# An antibody Fv against a STAS domain-containing protein

Our target is a STAS domain-containing protein from Geobacteraceae.

Target sequence: MTEIVFVNDNHITFQGSCSREEAAELHRALVCRLTELVERKAEQAELDLRQVDRIDACGCQLLALFLEDLRRHGITPAACQLGPELAAQVSLLGFSETFSVLPSL

Starting Fv, with VH and VL each numbered sequentially: VH: QVQLVQSGAEVKKPGSSVKVSCKASGGLSSNTEISWVRQAPGQGLEWMGGIFLRLGITNYAQKFQGRVTITADESTSTAYMELSSLRSEDTAVYYCARGDITDPSVFFWGQGTLVTVSS VL: DIQMTQSPSSLSASVGDRVTITCRASQSVSSALNWYQQKPGKAPKLLIYAASSLQSGVPSRFSGSGSGTDFTLTISSLQPEDFATYYCQQQDYDPPTFGQGTKVEIK

This is the structural model for those sequences.
């Protein structure tokens, strides 16, 4: 089960699992968050994945597409925060550069 | 200009299946989401399921899980909804709707397809 | 599933009236809320997306407001072409459920 919650206007927190079993649920949540950011004309967004306990290639692909869609709308992905276990999984799947976005502060 | 044209009305017997088509005149893209919504006579709108074309991700309302199959064929720009084990309460107008996951203002409905299930 | 409850189920109004229709979600759906207009024998038509954004080609007398669980569609001055059934739909959670509809009839 994947839960995506705004903590503030442009900070998105993910919880649970980002895998193929949750792909439809994750996809809808990402589309909704993209729509909200676009409608409020956000300039940047932060993804907090530190509460995500599992990810697979499908989850990585969905998040990579979300990051790409943010950029296409002029929304900078300012940070993607991963927990240590998730960062290792992402690295093994070959997606380390996708999530290596640094904040511009 | 995008238009959605659905296949014609059908009369079916209980226990059979129906497959409704939805052709997008402007084509289908990877950003397209096709949803299927039905409306029984005198009733409200009921979401059945949808497909996000980029990864072929489908989702179905629990009520229809196991009876509904949604597919899309990009080469013919056509989406399909198949409903099996038809019952009389499946008599409804079936709509396809097209959205764009990157632009929420892009949204179009098909004209609807009446499916009548009677013995 | 998220339950969407519209109020009222039906109403009668005169041309020129201000009409307000409400939609309540059983849990927060943020701003992921659409409003549709449907006339008999026709497909629904999108009026409002993202709770408050007016669709292109929709008259400015239509407006939407709210977030979370409580949403409102307002028609500031009802016109003859506005007699129809109105539906809300949340899109924050699968399945993206509809309200039961509100029929607006001429008084």
């Amino acid at each position: 089960m994947t839960e995506i919650v705004f903590v503030n206007d442009n900070h998105i927190t993910f919880q649970g699992s980002c895998s193929r079993e949750e792909a439809a649920e994750l996809h809808r949540a990402l589309v909704c968050r993209l729509t909200e950011l676009v409608e409020r004309k956000a300039e940047q967004a932060e993804l907090d994945l530190r509460q995500v306990d599992r990810i697979d290639a499908c989850g990585c692909q969905l998040l990579a597409l979300f990051l790409e869609d943010l950029r296409r709308h002029g929304i900078t992905p300012a940070a993607c925060q991963l927990g240590p276990e998730l960062a290792a999984q992402v690295s093994l799947l070959g997606f380390s550069e996708t999530f290596s976005v640094l904040p511009s502060l | 200009q995008v238009q959605l044209v659905q296949s014609g009305a059908e009369v079916k017997k209980p226990g059979s299946s129906v497959k409704v088509s939805c052709k997008a005149s402007g084509g289908l893209s990877s950003n397209t989401e096709i949803s299927w919504v039905r409306q029984a006579p005198g009733q409200g709108l009921e979401w059945m399921g949808g497909i996000f074309l980029r990864l072929g991700i489908t989702n179905y309302a629990q009520k229809f899980q196991g009876r509904v199959t949604i597919t899309a064929d990009e080469s013919t720009s056509t989406a399909y909804m198949e409903l099996s084990s038809l019952r009389s309460e499946d008599t409804a107008v079936y709509y396809c709707a097209r959205g764009d996951i990157t632009d929420p203002s892009v949204f179009f409905w098909g004209q609807g397809t009446l499916v009548t299930v009677s013995s | 599933d998220i339950q969407m409850t519209q109020s009222p189920s039906s109403l009668s109004a005169s041309v020129g009236d201000r009409v307000t229709i409400t939609c309540r979600a059983s849990q927060s759906v943020s701003s992921a809320l659409n409003w549709y207009q449907q006339k008999p024998g026709k497909a629904p038509k999108l009026l409002i997306y993202a709770a408050s954004s007016l669709q292109s080609g929709v008259p400015s007398r239509f407006s939407g407001s709210g977030s979370g669980t409580d949403f409102t569609l307002t028609i500031s001055s009802l016109q003859p072409e506005d007699f129809a059934t109105y539906y809300c739909q949340q899109q924050d959670y699968d399945p993206p459920t509809f309200g039961q509809g509100t029929k607006v009839e001429i008084k």

Every structure and every change in binding discussed here is a model's prediction, not a measurement.

## VH against the target's H27 and R28

We begin with VH F52N. The phenylalanine, in CDR-H2, rests against H27 on a target helix. Introducing F52N is predicted to lower binding to the target. The model cannot place the mutant with confidence, so we have no new contacts to inspect. A small polar amide probably cannot replace the broad ring against the histidine. We keep the starting design as the parent sequence.

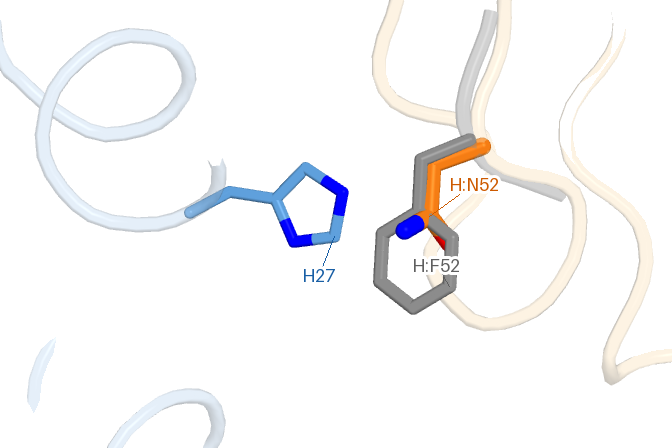
VH F52N overlaid on the parent's pose near target H27, with the old side chain gray, the new one orange and the target blue. These views use one predicted model apiece and draw its polar contacts as dashes; only those that persist from model to model count as bonds in the text.

Next comes VH E33Y, in CDR-H1, where the glutamate forms a salt bridge with the target's R28. If this substitution goes ahead, the parent sequence is expected to be the better binder. No reliable pose emerges. Tyrosine removes the negative charge and adds bulk, and either could disturb the fit around the arginine, so glutamate stays.

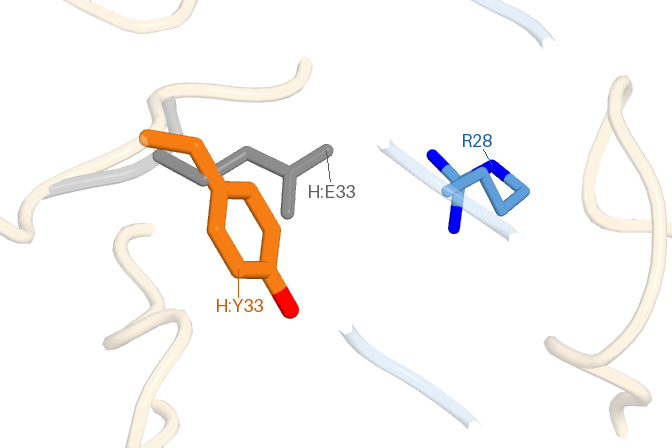
VH E33Y overlaid on the parent's pose near target R28.

VH F52P returns to the ring that lies against the target's H27. For this mutant, we'd expect weaker binding than the parent's. Its position on the target is again uncertain. Proline is nonpolar, but it lacks phenylalanine's reach and constrains the backbone, so nonpolar character alone seems insufficient. We keep F52.

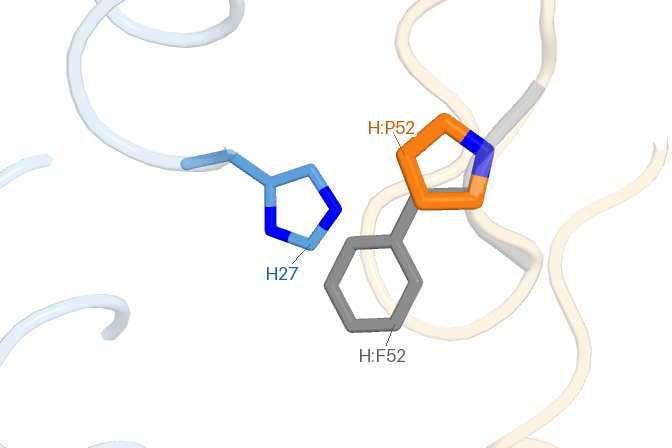
VH F52P overlaid on the parent's pose near target H27.

## CDR-L3 beside the target's R28

In VL D94L, we replace an aspartate that both leans on the target's R28 and pairs with its charge. The prediction is that D94L weakens binding. The model offers no trustworthy arrangement of the complex. Leucine could still touch the arginine's carbon chain, but it cannot form a salt bridge, which is the likely cost. Aspartate remains.

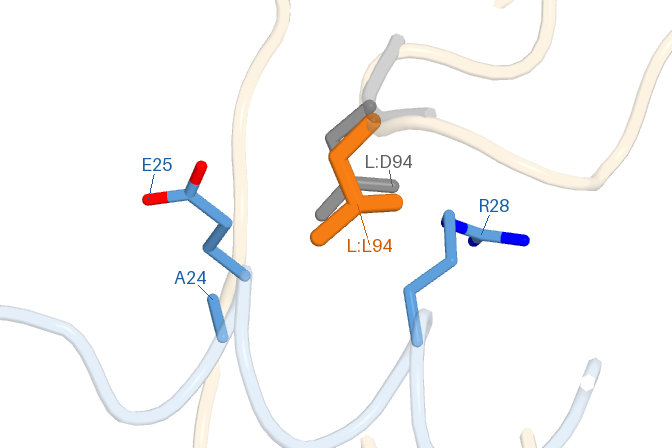
VL D94L overlaid on the parent's pose near target A24, E25 and R28.

Next door, VL Y93F takes the hydroxyl off a tyrosine that only grazes the target's R28. As far as predicted binding goes, Y93F is about neutral. Phenylalanine makes the same glancing contact, suggesting that the hydroxyl contributes little. The parent sequence is unchanged.

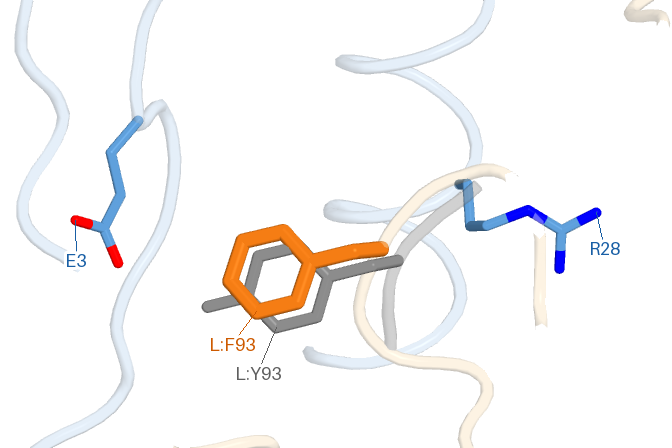
VL Y93F with target E3 and R28.

## CDR-H2 and CDR-H3 along the target's helices

Now consider VH T102L, in CDR-H3. The threonine sits against the target's H73, and the two share a hydrogen bond involving the backbone. Introducing T102L is predicted to raise binding. Leucine keeps those interactions and also reaches the target's D69. Its longer side chain probably covers more of the helix without upsetting the hydrogen bond. This mutant becomes the parent sequence.

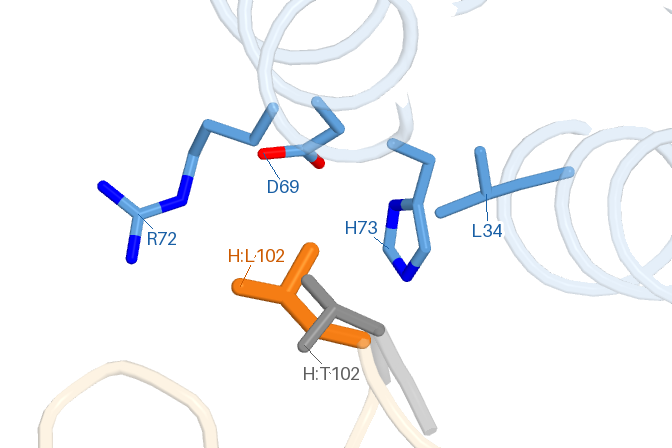
VH T102L with target L34, D69, R72 and H73.

VH R54K alters a CDR-H2 arginine that lies along the target's L65 and forms a salt bridge with its D69. With this substitution, the parent is expected to be the far better binder. The mutant has no dependable pose, even though the positive charge is preserved. Arginine's extra reach and flat, hydrogen-bonding tip may be what lets it engage both partners. We retain it.

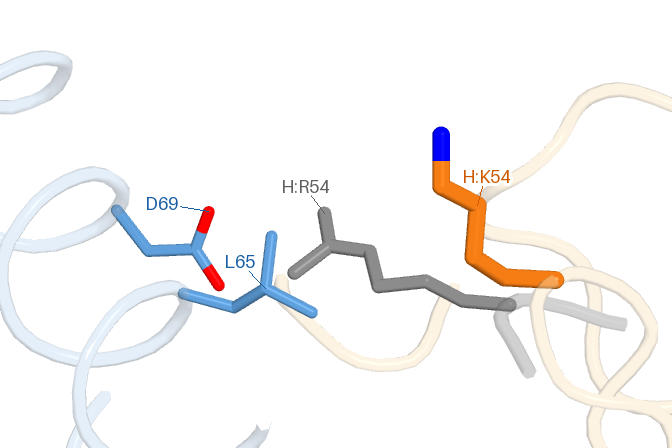
VH R54K overlaid on the parent's pose near target L65 and D69.

With VH F52R, we revisit the phenylalanine, which in the current parent touches the target's R28 as well as H27. We'd expect this mutant to bind much more weakly than the parent. The model cannot settle on a placement. Like asparagine and proline, arginine gives up the aromatic ring, and it may also repel R28. Phenylalanine stays.

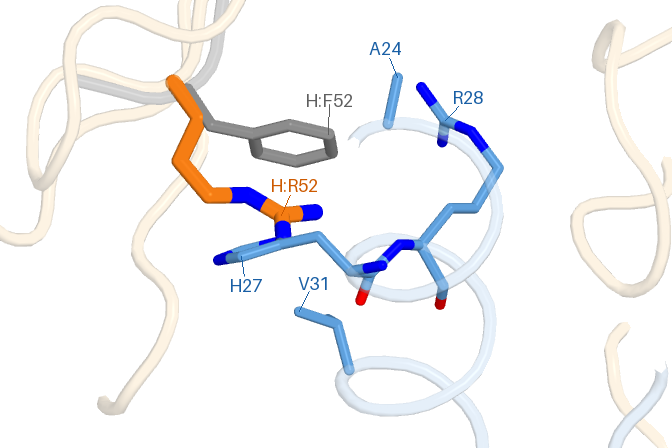
VH F52R overlaid on the parent's pose near target A24, H27, R28 and V31.

VH I101Y changes a CDR-H3 isoleucine that nestles against the target's H27 and V31. The model's forecast is that I101Y weakens binding. Tyrosine keeps those contacts and extends to the target's L65 and D69, while its neighbors rearrange. VH E33 gains a hydrogen bond to target H27, VH F52 trades target R28 for L65, and VH L102 reaches target R72. However, the salt bridges from VH E33 to target R28 and from VH R54 to target D69 both disappear. The bulky ring seems to buy its extra contact at their expense, and we leave it behind.

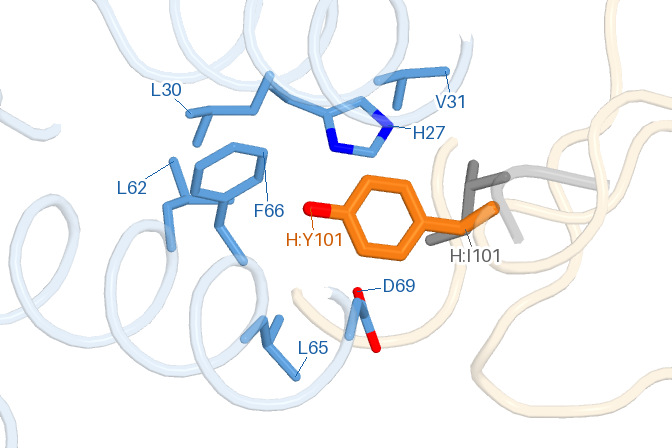
VH I101Y with target H27, V31, L65, D69 and nearby residues.

## CDR-L1 at the target's E36

In VL S31V, the original serine touches the target's E36 and shares a hydrogen bond with it through the backbone. As far as predicted binding goes, S31V is strongly detrimental. We get no credible pose. A backbone bond could in principle survive the substitution, so perhaps the branched, nonpolar valine crowds the glutamate or shifts the loop. Serine is kept.

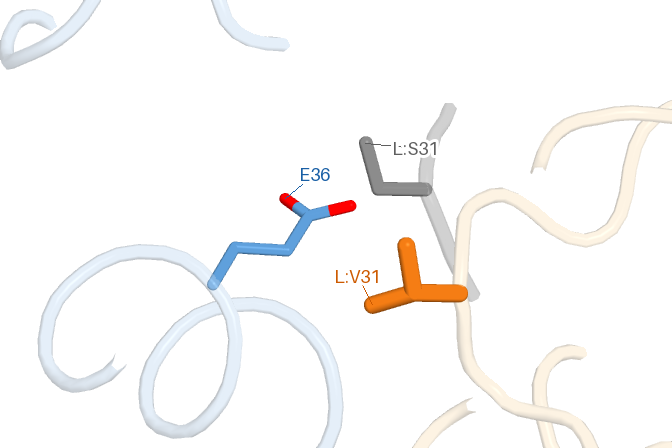
VL S31V with target E36.

## VH around the target's H27 and L65

VH R54G removes the side chain that spans the target's L65 and D69. Introducing it is predicted to lower binding sharply. The placement of the complex becomes uncertain. Glycine offers neither packing nor charge, and it may loosen the loop. Taken with the lysine mutant, this points to a need for arginine's particular shape, so R54 stays.

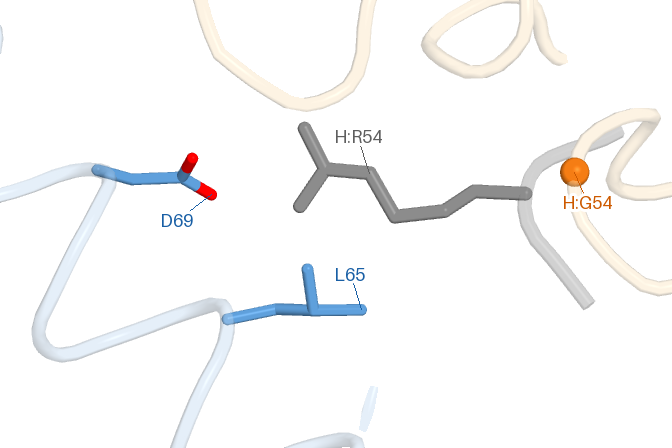
VH R54G overlaid on the parent's pose near target L65 and D69.

Further along CDR-H2 is VH I57L. Here the isoleucine contacts the target's A23, A24, H27 and L62. If I57L goes ahead, the parent is expected to be outperformed. Leucine holds on to A23, A24 and H27 but lets go of L62, and VH I101 loses touch with target H27. These contacts do not explain the gain, though moving the side chain's branch point may ease the fit. We carry I57L forward alongside T102L.

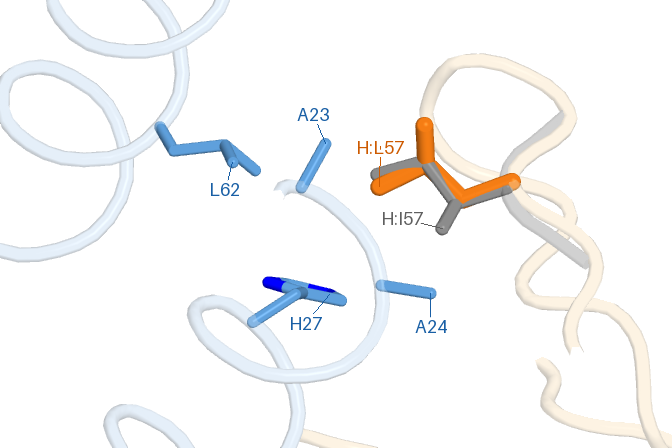
VH I57L with target A23, A24, H27 and L62.

VH I101D replaces an isoleucine that now touches only the target's V31. For this mutant, we'd expect stronger binding than the parent's. Aspartate keeps the V31 contact, restores contact with the target's H27 and forms a hydrogen bond to it. A compact polar group probably serves the histidine without the rearrangement that accompanied tyrosine. I101D joins the parent sequence.

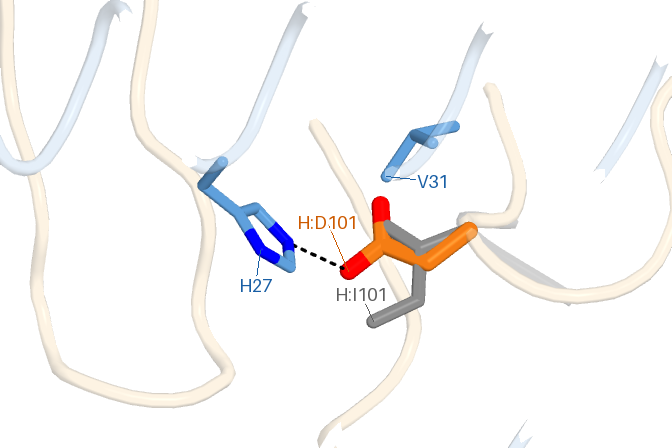
VH I101D with target H27 and V31.

## The VL framework at the target's E39

VL Y49K changes a framework tyrosine that rests on the target's E39. The prediction is that Y49K greatly weakens binding. Lysine does form a salt bridge with E39, VL S53 now leans on that glutamate, and VH L102 reaches target R72. But across the interface, VH E33 loses its salt bridge to target R28, VH F52 loses touch with the same arginine, and VH L57 leaves target A24. The likely explanation is that the whole Fv shifts, costing more than the new charge pair returns. We keep tyrosine.

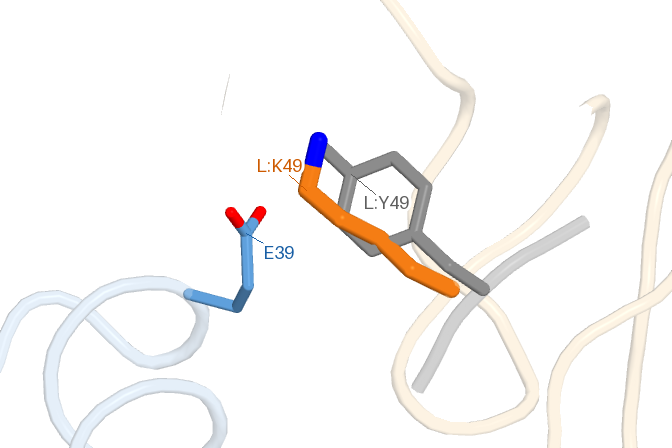
VL Y49K with target E39.

## The CDR3 loops at the target's H73 and R28

VH L102F enlarges the leucine that lies against the target's D69 and H73 and has a backbone hydrogen bond with the latter. As far as predicted binding goes, L102F is detrimental. The ring touches the target's L34, D69, R72 and H73, but the hydrogen bond is gone. Elsewhere, VH R54 meets target H27, and VL Y49 leaves target E39. Leucine seems large enough to improve on threonine, yet small enough to keep the backbone in place, and it stays.

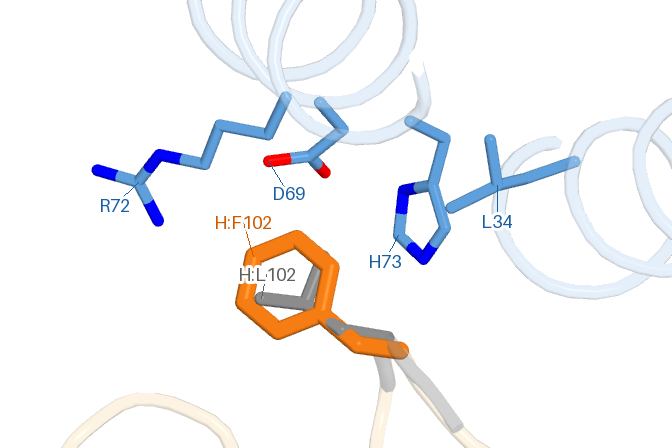
VH L102F with target L34, D69, R72 and H73.

VL D94Q replaces the aspartate that now touches the target's E25 and R28, still with a salt bridge to R28. Introducing D94Q is predicted to lower binding. Glutamine touches the target's A24, E25 and R28 and gains a backbone hydrogen bond with E25, but it forfeits the salt bridge. VL I2 and Q27 pick up the target's M1, Q27 with a hydrogen bond. Meanwhile, VH F52 leaves target R28, VH L57 leaves target A24, and VL S31 loses its hydrogen bond with target E36. As with leucine, the missing negative charge is the likely problem, so we retain D94.

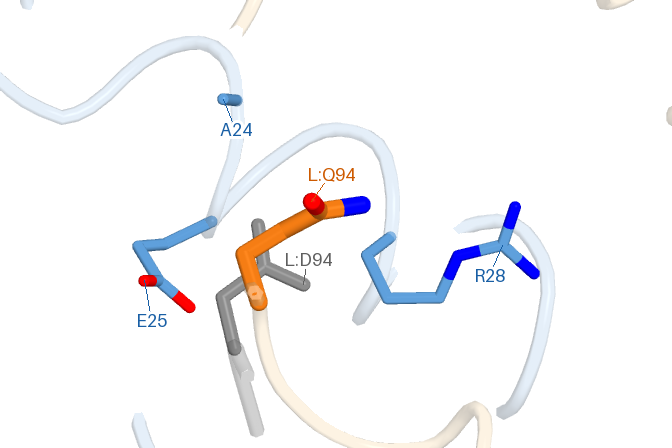
VL D94Q with target A24, E25 and R28.

## What this target wants from a binder

The best design carries VH I57L+I101D+T102L. Its interface is modelled with confidence, and it is predicted to bind far better than the starting Fv.

Final sequence: VH: QVQLVQSGAEVKKPGSSVKVSCKASGGLSSNTEISWVRQAPGQGLEWMGGIFLRLGLTNYAQKFQGRVTITADESTSTAYMELSSLRSEDTAVYYCARGDDLDPSVFFWGQGTLVTVSS VL: DIQMTQSPSSLSASVGDRVTITCRASQSVSSALNWYQQKPGKAPKLLIYAASSLQSGVPSRFSGSGSGTDFTLTISSLQPEDFATYYCQQQDYDPPTFGQGTKVEIK

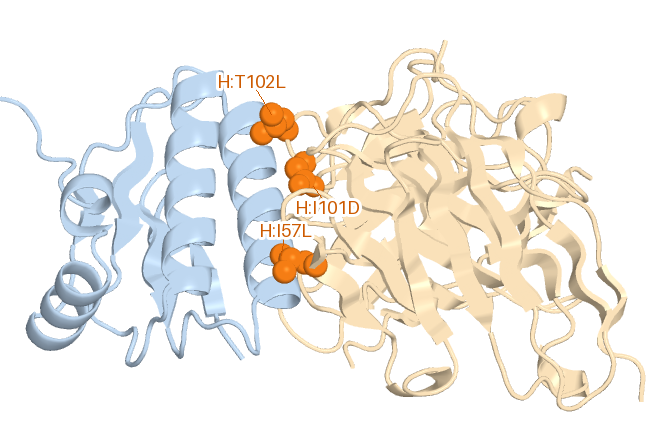
The whole final complex, with the target pale blue, the Fv pale orange and the side chains that differ from the start as orange spheres.

The predictions favor acidic side chains at VH 33 and VL 94, flanking the target's R28, and arginine at VH 54, spanning its L65 and D69. Around the target's H27, they favor phenylalanine at VH 52, leucine at VH 57 and a small hydrogen-bonding aspartate at VH 101. At VH 102, leucine balances packing with the backbone hydrogen bond to target H73.

On the light chain, they favor a small serine at VL 31 beside target E36 and tyrosine at VL 49 against target E39, while VL 93 accepts either tyrosine or phenylalanine. The salt bridge from VL D92 to target R33 is also present in the final model, though no mutant tests it.

The predictions argue against neutralizing the partners of target R28, treating lysine as a stand-in for VH R54, or putting aromatic rings at VH 101 and 102. Here, new contacts tend not to pay when they displace established salt bridges and hydrogen bonds.